The target was HybE, a hydrogenase-2 operon protein from Escherichia coli.

Target sequence: MTEEIAGFQTSPKAQVQAAFEEIARRSMHDLSFLHPSMPVYVSDFTLFEGQWTGCVITPWMLSAVIFPGPDQLWPLRKVSEKIGLQLPYGTMTFTVGELDGVSQYLSCSLMSPLSHSMSIEEGQRLTDDCARMILSLPVTNPDVPHAGRRALLFGRRSGENA

Starting minibinder sequence: SNQFFRLFFELLFELHKHLSGEQLTEFFENYFDDMERYVGKEDFDKAEKVFEEFVKDMDEKTKKQAMKAFKEFIKSYKEYLEKLAQ

Here is the predicted structure of the unmutated complex.
């Protein structure tokens, strides 16, 4: 039998926030590429095709992240494995990661490193706007723009990976 | 491919430096889908027309910076496509 990961019944935002804060505290200090003052910030998570989707900014990166949804069982994967999400224009590639005390998740780096001149307010707004952009990307045929919006409501369920 | 989506996020990062939250909301609600569709079809003239309509009523400085960001996005995407053809 393959080991499986049960999804989150409610948004994992608080758990994800705490896990990245612990990484920042324990592992990430006194490196020149780190933003000097950016705290960990996690956007709201929204169910996208049944999976908790959002963005996270830390002193070292801004990433899109996906966690298992309330009715999902994910197979346990090898950390660093690449998983492609099939979209009308091509594949958006995510990497399997693991947060201690939370679960495996998928991440896609959007910005690394951060600009040292980025303010905290700017970084947090950008994190929320990135989360909004990833939810707005079409997942259907690009030649039917109205169907692109409605397809997010009726779209393909990728979370039944077995 | 992943490069296509990364270029859109890089455009967003540049626009974020110059546009207000309200202007960014307007972009996503009323212009992004058409612009993205035309970019995906490689109809860059129509994509530019959509973006020009988005910025047309902005002040001169903001319009210039937003158009610069858009043109750099298109340039980078064309360079990516040319590299794939090799």
């Amino acid at each position: 039998m393959t080991e499986e990961i049960a999804g989150f019944q409610t948004s994992p935002k608080a758990q994800v926030q705490a896990a990245f804060e612990e990484i920042a505290r324990r592992s990430m200090h006194d490196l020149s590429f780190l933003h000097p003052s950016m705290p960990v910030y996690v956007s709201d998570f929204t169910l996208f095709e049944g999976q908790w989707t959002g963005c996270v900014i830390t002193p070292w990166m801004l990433s899109a992240v996906i966690f298992p949804g309330p009715d999902q069982l994910w197979p346990l994967r090898k950390v660093s494995e690449k998983i492609g999400l099939q979209l009308p224009y091509g594949t958006m590639t995510f990497t399997v990661g693991e947060l201690d005390g939370v679960s495996q998740y998928l991440s896609c780096s959007l910005m690394s490193p951060l600009s040292h001149s980025m303010s905290i307010e700017e970084g947090q707004r950008l994190t929320d706007d990135c989360a909004r952009m990833i939810l707005s990307l079409p997942v259907t045929n690009p030649d039917v723009p109205h169907a692109g919006r409605r397809a997010l409501l009726f779209g393909r369920r990728s979370g039944e990976n077995a | 491919s992943n490069q296509f989506f990364r270029l859109f996020f890089e455009l967003l990062f540049e626009l974020h430096k110059h546009l207000s939250g309200e202007q960014l909301t307007e972009f996503f609600e009323n212009y992004f889908d058409d612009m993205e569709r035309y970019v995906g079809k490689e109809d860059f003239d129509k994509a530019e027309k959509v973006f020009e309509e988005f910025v047309k009523d902005m002040d001169e400085k903001t319009k210039k910076q937003a158009m610069k960001a858009f043109k750099e996005f298109i340039k980078s995407y064309k360079e990516y496509l040319e590299k794939l053809a090799q």

All structures and binding outcomes here were predicted by a model, not measured.

We began with F5T/F9A/G21K. In the binder's first helix, Phe5 lay against the target's Leu87 and Met92, and Phe9 against its Leu110, Cys130, Met133, Ile134 and Leu137. Gly21, in the second helix, grazed target Arg125. Together the edits were predicted to be favorable for binding, and this candidate became the incumbent.

Thr5 kept Met92, Ala9 made only glancing contacts, and Lys21 still just grazed Arg125. The binder shifted, gaining a backbone hydrogen bond from Ser1 to target Thr91 and a hydrogen bond from Arg6 to target Ser109. Smaller side chains may have let it settle against the target's strands, though no single edit could be credited.

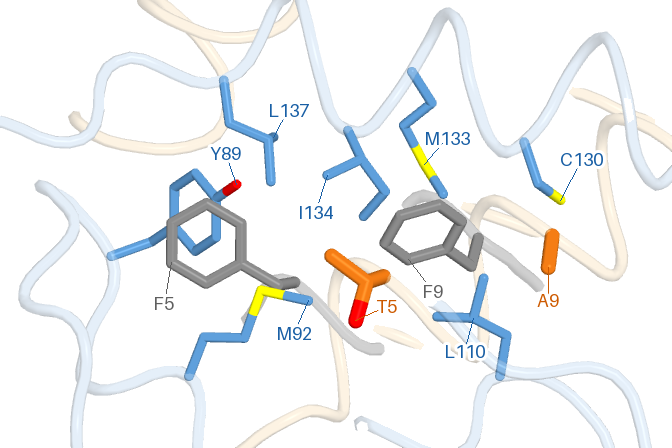
F9A and F5T near target Met92, Leu110, Cys130 and Met133, with old side chains gray, new ones orange and target residues blue. The close-ups each come from a single predicted structure, whose polar contacts are dashed; the description keeps to bonds found in a majority of the models.

Next came S1Q, at the binder's tip, where the serine backbone bonded to that of target Thr91. Predicted binding under S1Q was impaired, so the incumbent stayed. Gln1 found no lasting partner, and neighboring Asn2 lost target Thr93 and Cys108. The longer side chain probably kept this end of the binder from lying along the strand.

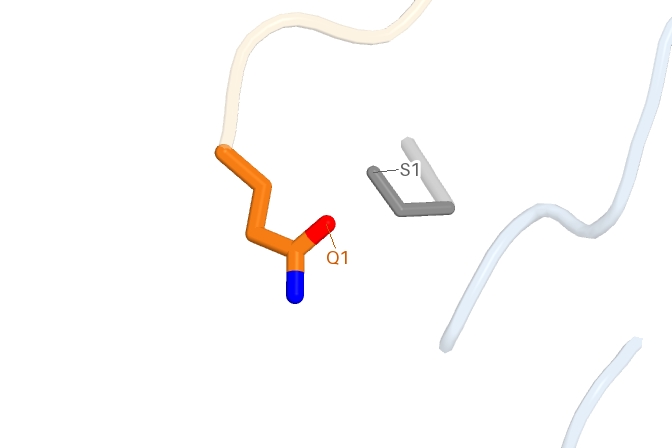
S1Q, with the old binder laid onto the new pose and no target residue near enough to draw.

E29D shortened an acid in the second helix that had no stable contact with the target. In the model, this made the binder inferior to the incumbent. Asp29 did form a salt bridge with target Arg132, but the first helix traded contacts, with Leu12 leaving target Cys130 and Phe13 leaving target Glu122. The new charge pair apparently did not repay that rearrangement.

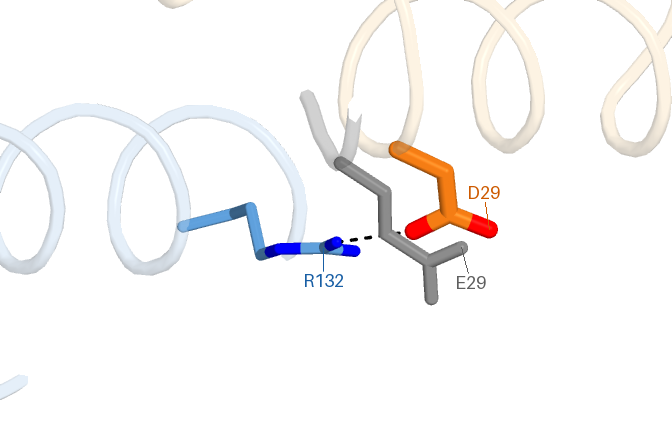
E29D beside target Arg132.

A9I enlarged the alanine that skimmed the target's Leu110, Met111, Leu126 and Cys130. The computed consequence was greatly weakened binding, and the binder could not be placed reliably. Phenylalanine had fitted here in the starting pose, but the shifted pose may have left no room for a branched side chain, however hydrophobic its surroundings.

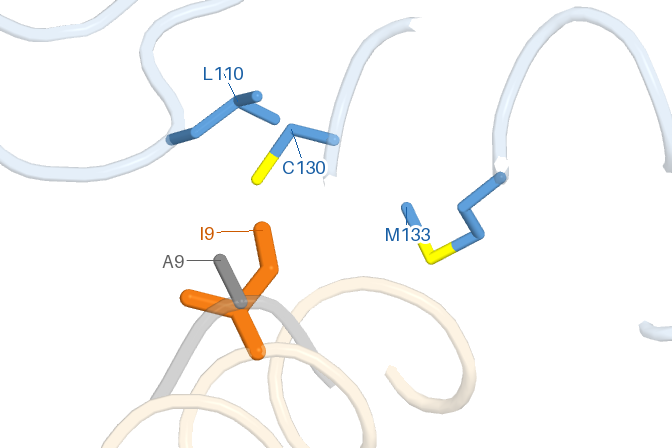
A9I with target Leu110, Cys130 and Met133.

L12N put a polar amide in the first helix, where leucine rested on target Asp129 and Cys130. This variant's modelled grip was far looser than before. No dependable pose emerged, so the reason was an inference: asparagine offers less nonpolar surface, is costly to bury and favors a helix less.

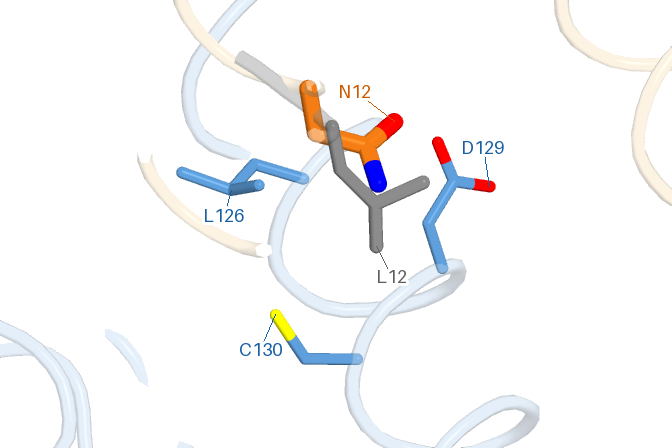
L12N with target Leu126, Asp129 and Cys130.

F4L removed the binder ring that leaned on target Tyr89. Compared with the incumbent, it was predicted to reduce affinity sharply, and the binder's position became uncertain. Leucine is also hydrophobic, which suggested that this loop tyrosine needed the reach or flat face of an aromatic partner.

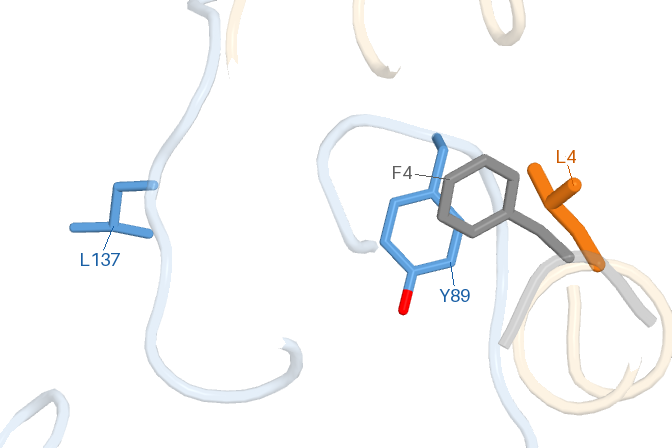
F4L with target Tyr89 and Leu137.

L12Y returned to the leucine on target Asp129 and Cys130, this time with a large ring. The edit was computed to be strongly unfavorable for binding, leaving no trustworthy contacts to inspect. Tyrosine was probably too bulky for the space against the target's helix, and its hydroxyl added polarity.

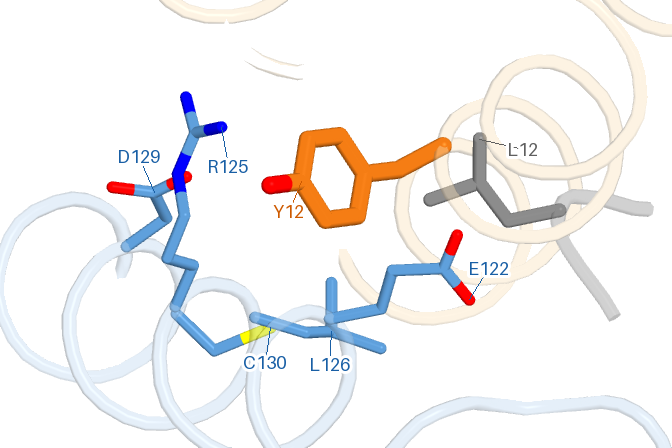
L12Y with target Glu122, Arg125, Leu126, Asp129 and Cys130.

The next candidate was F4L/H16E/F28L. The binder's Phe4 touched target Tyr89, and its Phe28 covered target Arg132 and Met133. Its His16 lay along target Arg125, Leu126 and Asp129, hydrogen bonding to Asp129 and making a backbone bond with Arg125. Binding under these edits was, by prediction, severely impaired, with no credible pose. Glutamate might have been repelled by Asp129, but F4L alone had already caused a large loss, so the blame could not be divided.

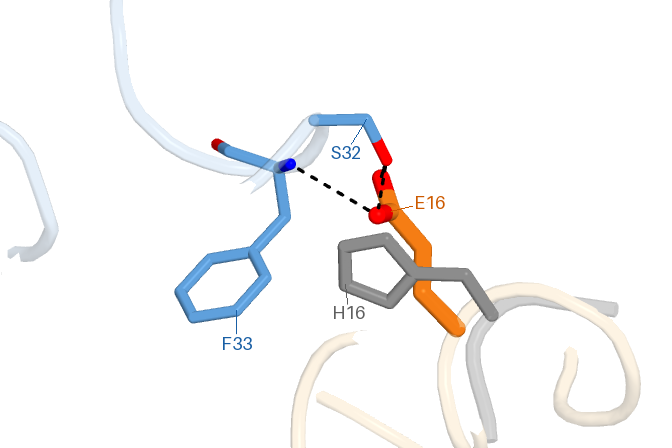
H16E with target Ser32 and Phe33, the old binder laid onto the new pose.

R6A trimmed the arginine that hydrogen bonded to target Ser109, including its backbone, and rested on target Leu110. The prediction placed this binder below the incumbent. Ala6 still touched Leu110, but the bonds to Ser109 were gone, as was the one from binder Ser1 to target Thr91. Arginine's long polar side chain likely helped tie the helix to the strands.

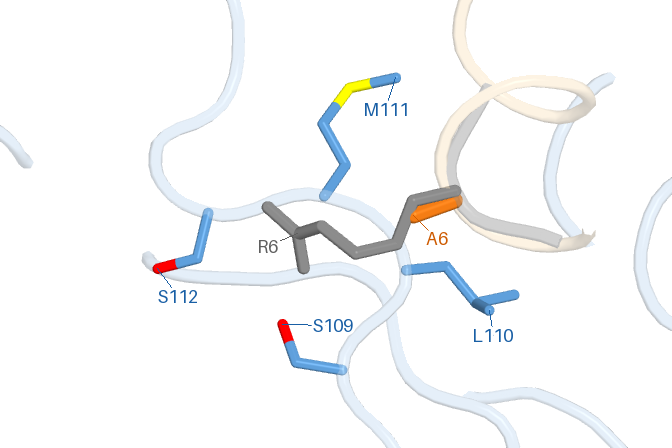
R6A with target Ser109, Leu110, Met111 and Ser112.

R6Y/F13A/T25D replaced that same arginine, along with Phe13, which touched target Met118, Glu122 and Leu126, and Thr25, which hydrogen bonded to target Arg132. The expected consequence was weakened binding. Tyr6 kept only target Leu110, and Ala13 only Leu126. Asp25 formed salt bridges with target Arg125 and Arg132, although it sat near the like charge of target Asp129. Lost bonding and packing may have outweighed the bridges, but this candidate could not separate the effects.

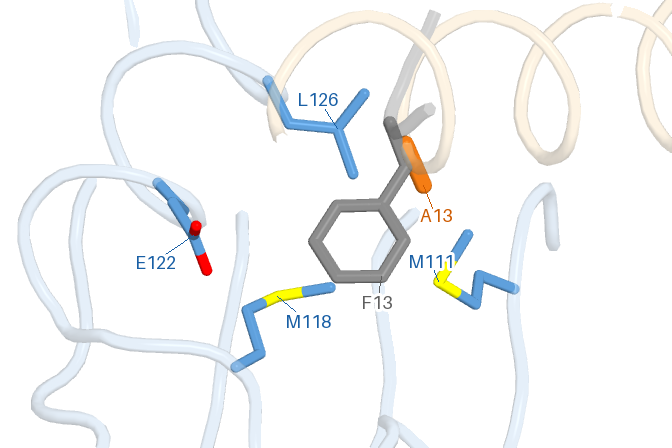
F13A with target Met111, Met118, Glu122 and Leu126.

L12H offered a smaller, polar ring in place of the leucine on target Asp129 and Cys130. Its predicted grip was much looser than the incumbent's, and the model found no convincing arrangement. Taken with asparagine and tyrosine, histidine suggested that this spot called for a nonpolar side chain of about leucine's size and shape.

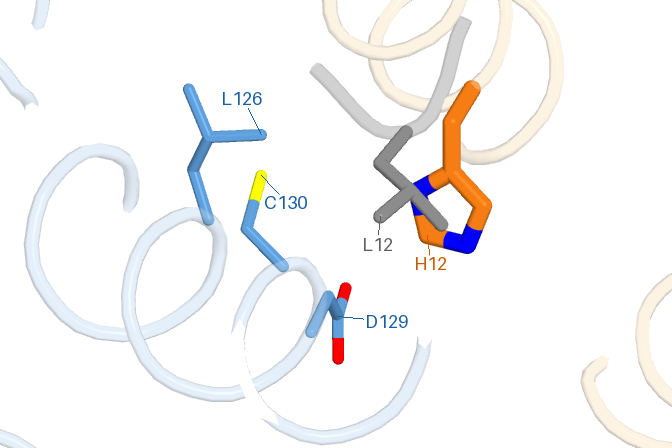
L12H with target Leu126, Asp129 and Cys130.

H16M exchanged the histidine that bonded to target Arg125 and Asp129 for a flexible, nonpolar residue. Relative to the incumbent, it was predicted to reduce affinity. Met16 lay against target Glu122, Arg125 and Leu126 but made no hydrogen bonds, and binder Arg6 lost a bond to target Ser109. Packing alone seemed an incomplete substitute for histidine's polar ring.

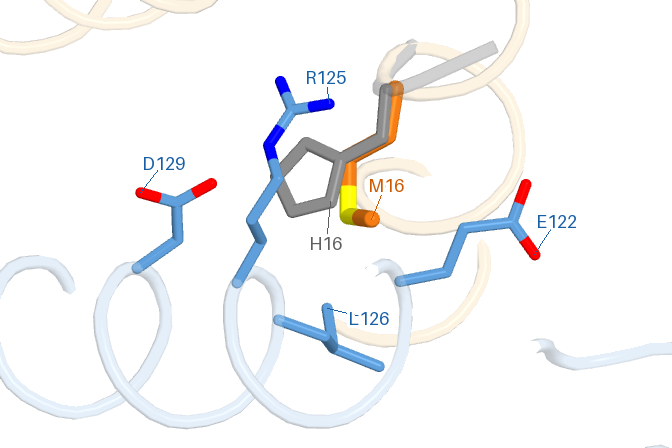
H16M with target Glu122, Arg125, Leu126 and Asp129.

F28L was then tried alone, removing the second-helix ring that covered target Arg132 and Met133. It was modelled as highly unfavorable for binding, and no pose could be trusted. A broad ring can lie across both an arginine and a methionine, and leucine was plausibly too small to do so.

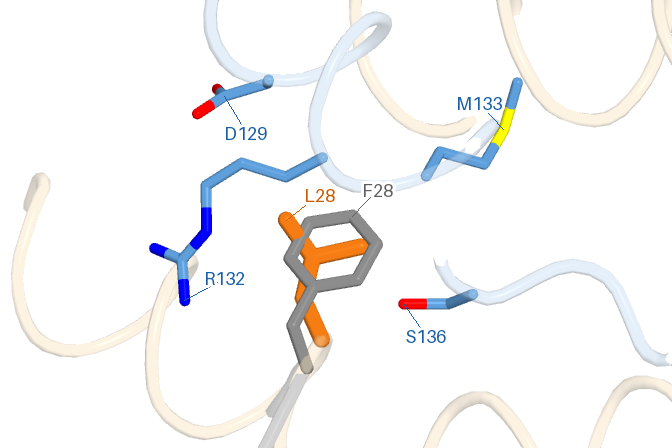
F28L with target Asp129, Arg132, Met133 and Ser136.

H16Q placed an amide where histidine met target Arg125, Leu126 and Asp129. Computed binding under H16Q was badly impaired, and the binder's placement was unreliable. Glutamine can form hydrogen bonds, so polarity alone was apparently insufficient, and the ring's shape probably mattered too. The contacts did not explain why methionine had been less damaging.

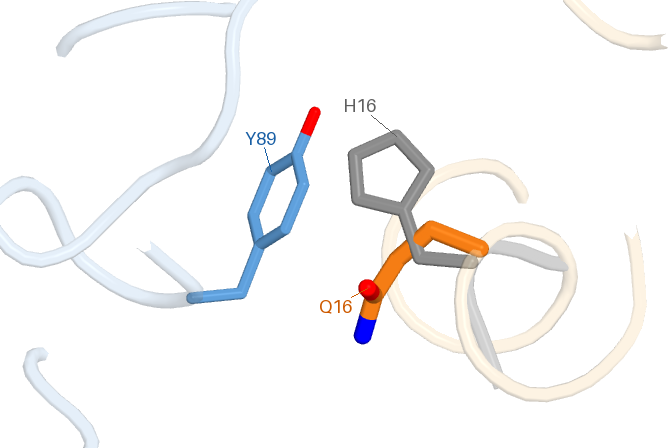
H16Q with target Tyr89, the old binder laid onto the new pose.

N2H altered the loop asparagine that bonded to the backbone of target Thr93 and touched both that residue and target Cys108. As modelled, it left the binder inferior to the incumbent. His2 kept Cys108, met target Met92 and took over binder Ser1's backbone bond to target Thr91, but it gave up Thr93. The binder's tip seemed to have slipped into a poorer alignment with the strand.

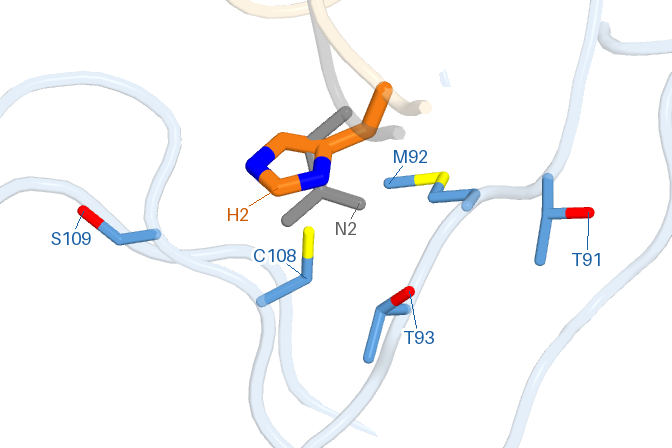
N2H with target Thr91, Met92, Thr93, Cys108 and Ser109.

F8L/L24M/E29D involved both the first and second helices. Phe8 rested on target Met133, Leu24 brushed target Arg125, Asp129 and Arg132, and Glu29 had no regular partner. The predicted consequence was strengthened binding, and all three edits passed into a new incumbent.

Leu8 kept Met133, Met24 remained peripheral, and Asp29 formed a salt bridge with Arg132. The binder's Leu12 now also reached Met133, and its Phe28 reached Asp129, while its Thr25 let go of Arg132. Since E29D alone had fared worse, the accompanying edits may have let the helices accommodate the bridge, but neither was tested separately.

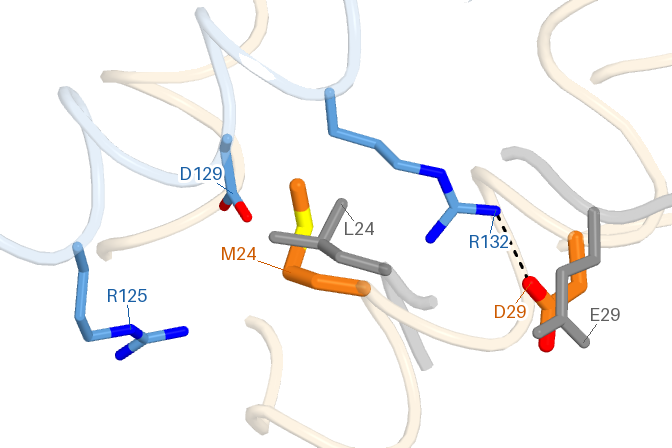
L24M and E29D with target Arg125, Asp129 and Arg132.

On this background, F13A removed the ring that lay among target Ser115, Met118, Glu122 and Leu126. The variant's computed grip was looser than before, and the phenylalanine was retained. Ala13 reached only Leu126, and binder Leu12 lost target Met133. A methyl group presumably could not span the surface between the target's loop and helix.

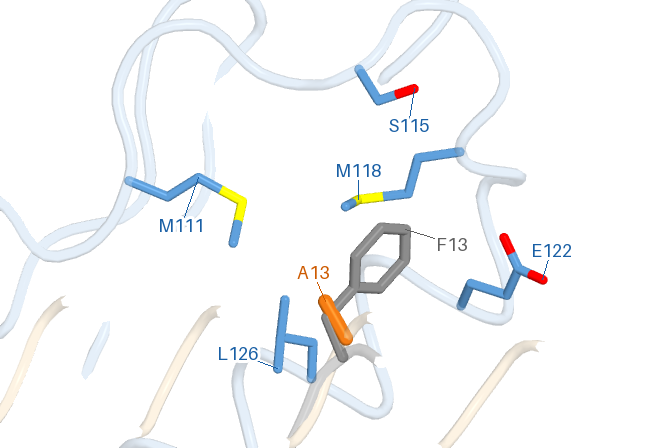
F13A with target Met111, Ser115, Met118, Glu122 and Leu126.

T25D put an acid in place of a threonine that by now had no persistent target contact. Compared with the incumbent, it was predicted to enhance affinity greatly, and it was carried forward. Asp25 formed a salt bridge with target Arg132, joining binder Asp29 one helical turn away. Flanking the arginine with acids likely outweighed the packing that binder His16 lost on target Leu126 and Asp129. The same edit had appeared in R6Y/F13A/T25D, where its companions or the different background may have hidden its value.

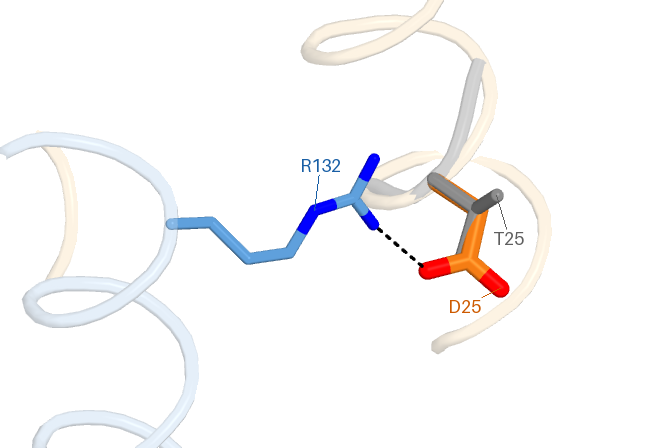
T25D beside target Arg132.

E36L changed a glutamate farther along the second helix, which hydrogen bonded to target Tyr89 and touched target Leu137. The edit was predicted to be favorable for binding and joined the incumbent. Leu36 made a backbone hydrogen bond with Tyr89, and binder Val39 came to rest against that ring. Removing a charge probably let the tyrosine settle into more hydrophobic surroundings while keeping a polar partner.

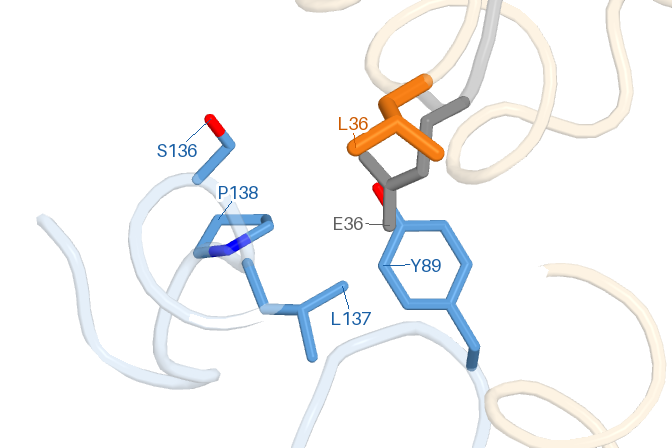
E36L with target Tyr89, Ser136, Leu137 and Pro138.

That candidate was the best of the series. It carried F5T/F8L/F9A/G21K/L24M/T25D/E29D/E36L, had a confidently modelled interface and was predicted to bind far better than the start.

Its sequence was: SNQFTRLLAELLFELHKHLSKEQMDEFFDNYFDDMLRYVGKEDFDKAEKVFEEFVKDMDEKTKKQAMKAFKEFIKSYKEYLEKLAQ

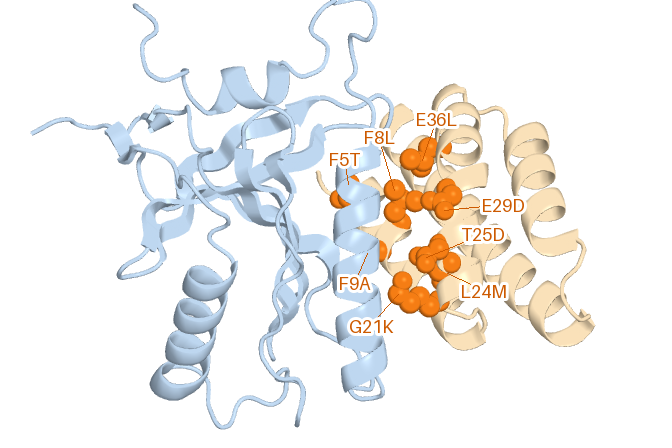
The whole final complex, with the target pale blue, the binder pale orange and side chains that differ from the start shown as orange spheres.

So what did HybE want from a binder? At the center, the predictions favored closely fitted nonpolar side chains against the target helix bearing Leu126, Cys130 and Met133. On the binder, that meant leucine at 12, phenylalanine at 13 and 28, and a small alanine at 9. Thr5 and Leu8 also belonged to the best interface, though they were tested only in groups, and Phe32 lay on target Met133 and Ser136 without ever being varied.

Around that center, the predictions favored binder Ser1, Asn2 and Arg6 along the target's strands, and histidine at 16 beside target Arg125. They favored aspartate at 25 facing target Arg132, with aspartate at 29 joining a better design only in combination. Near target Tyr89, they favored an aromatic ring at binder position 4 and leucine over glutamate at 36.

The changes to avoid, by these predictions, were isoleucine at 9, polar or bulky residues at 12, and smaller side chains at 4, 13 or 28. Every replacement tried at 1, 2, 6 and 16 also fared worse. A new salt bridge did not guarantee a better candidate, and its worth appeared to depend on how well the surrounding packing and hydrogen bonds held up.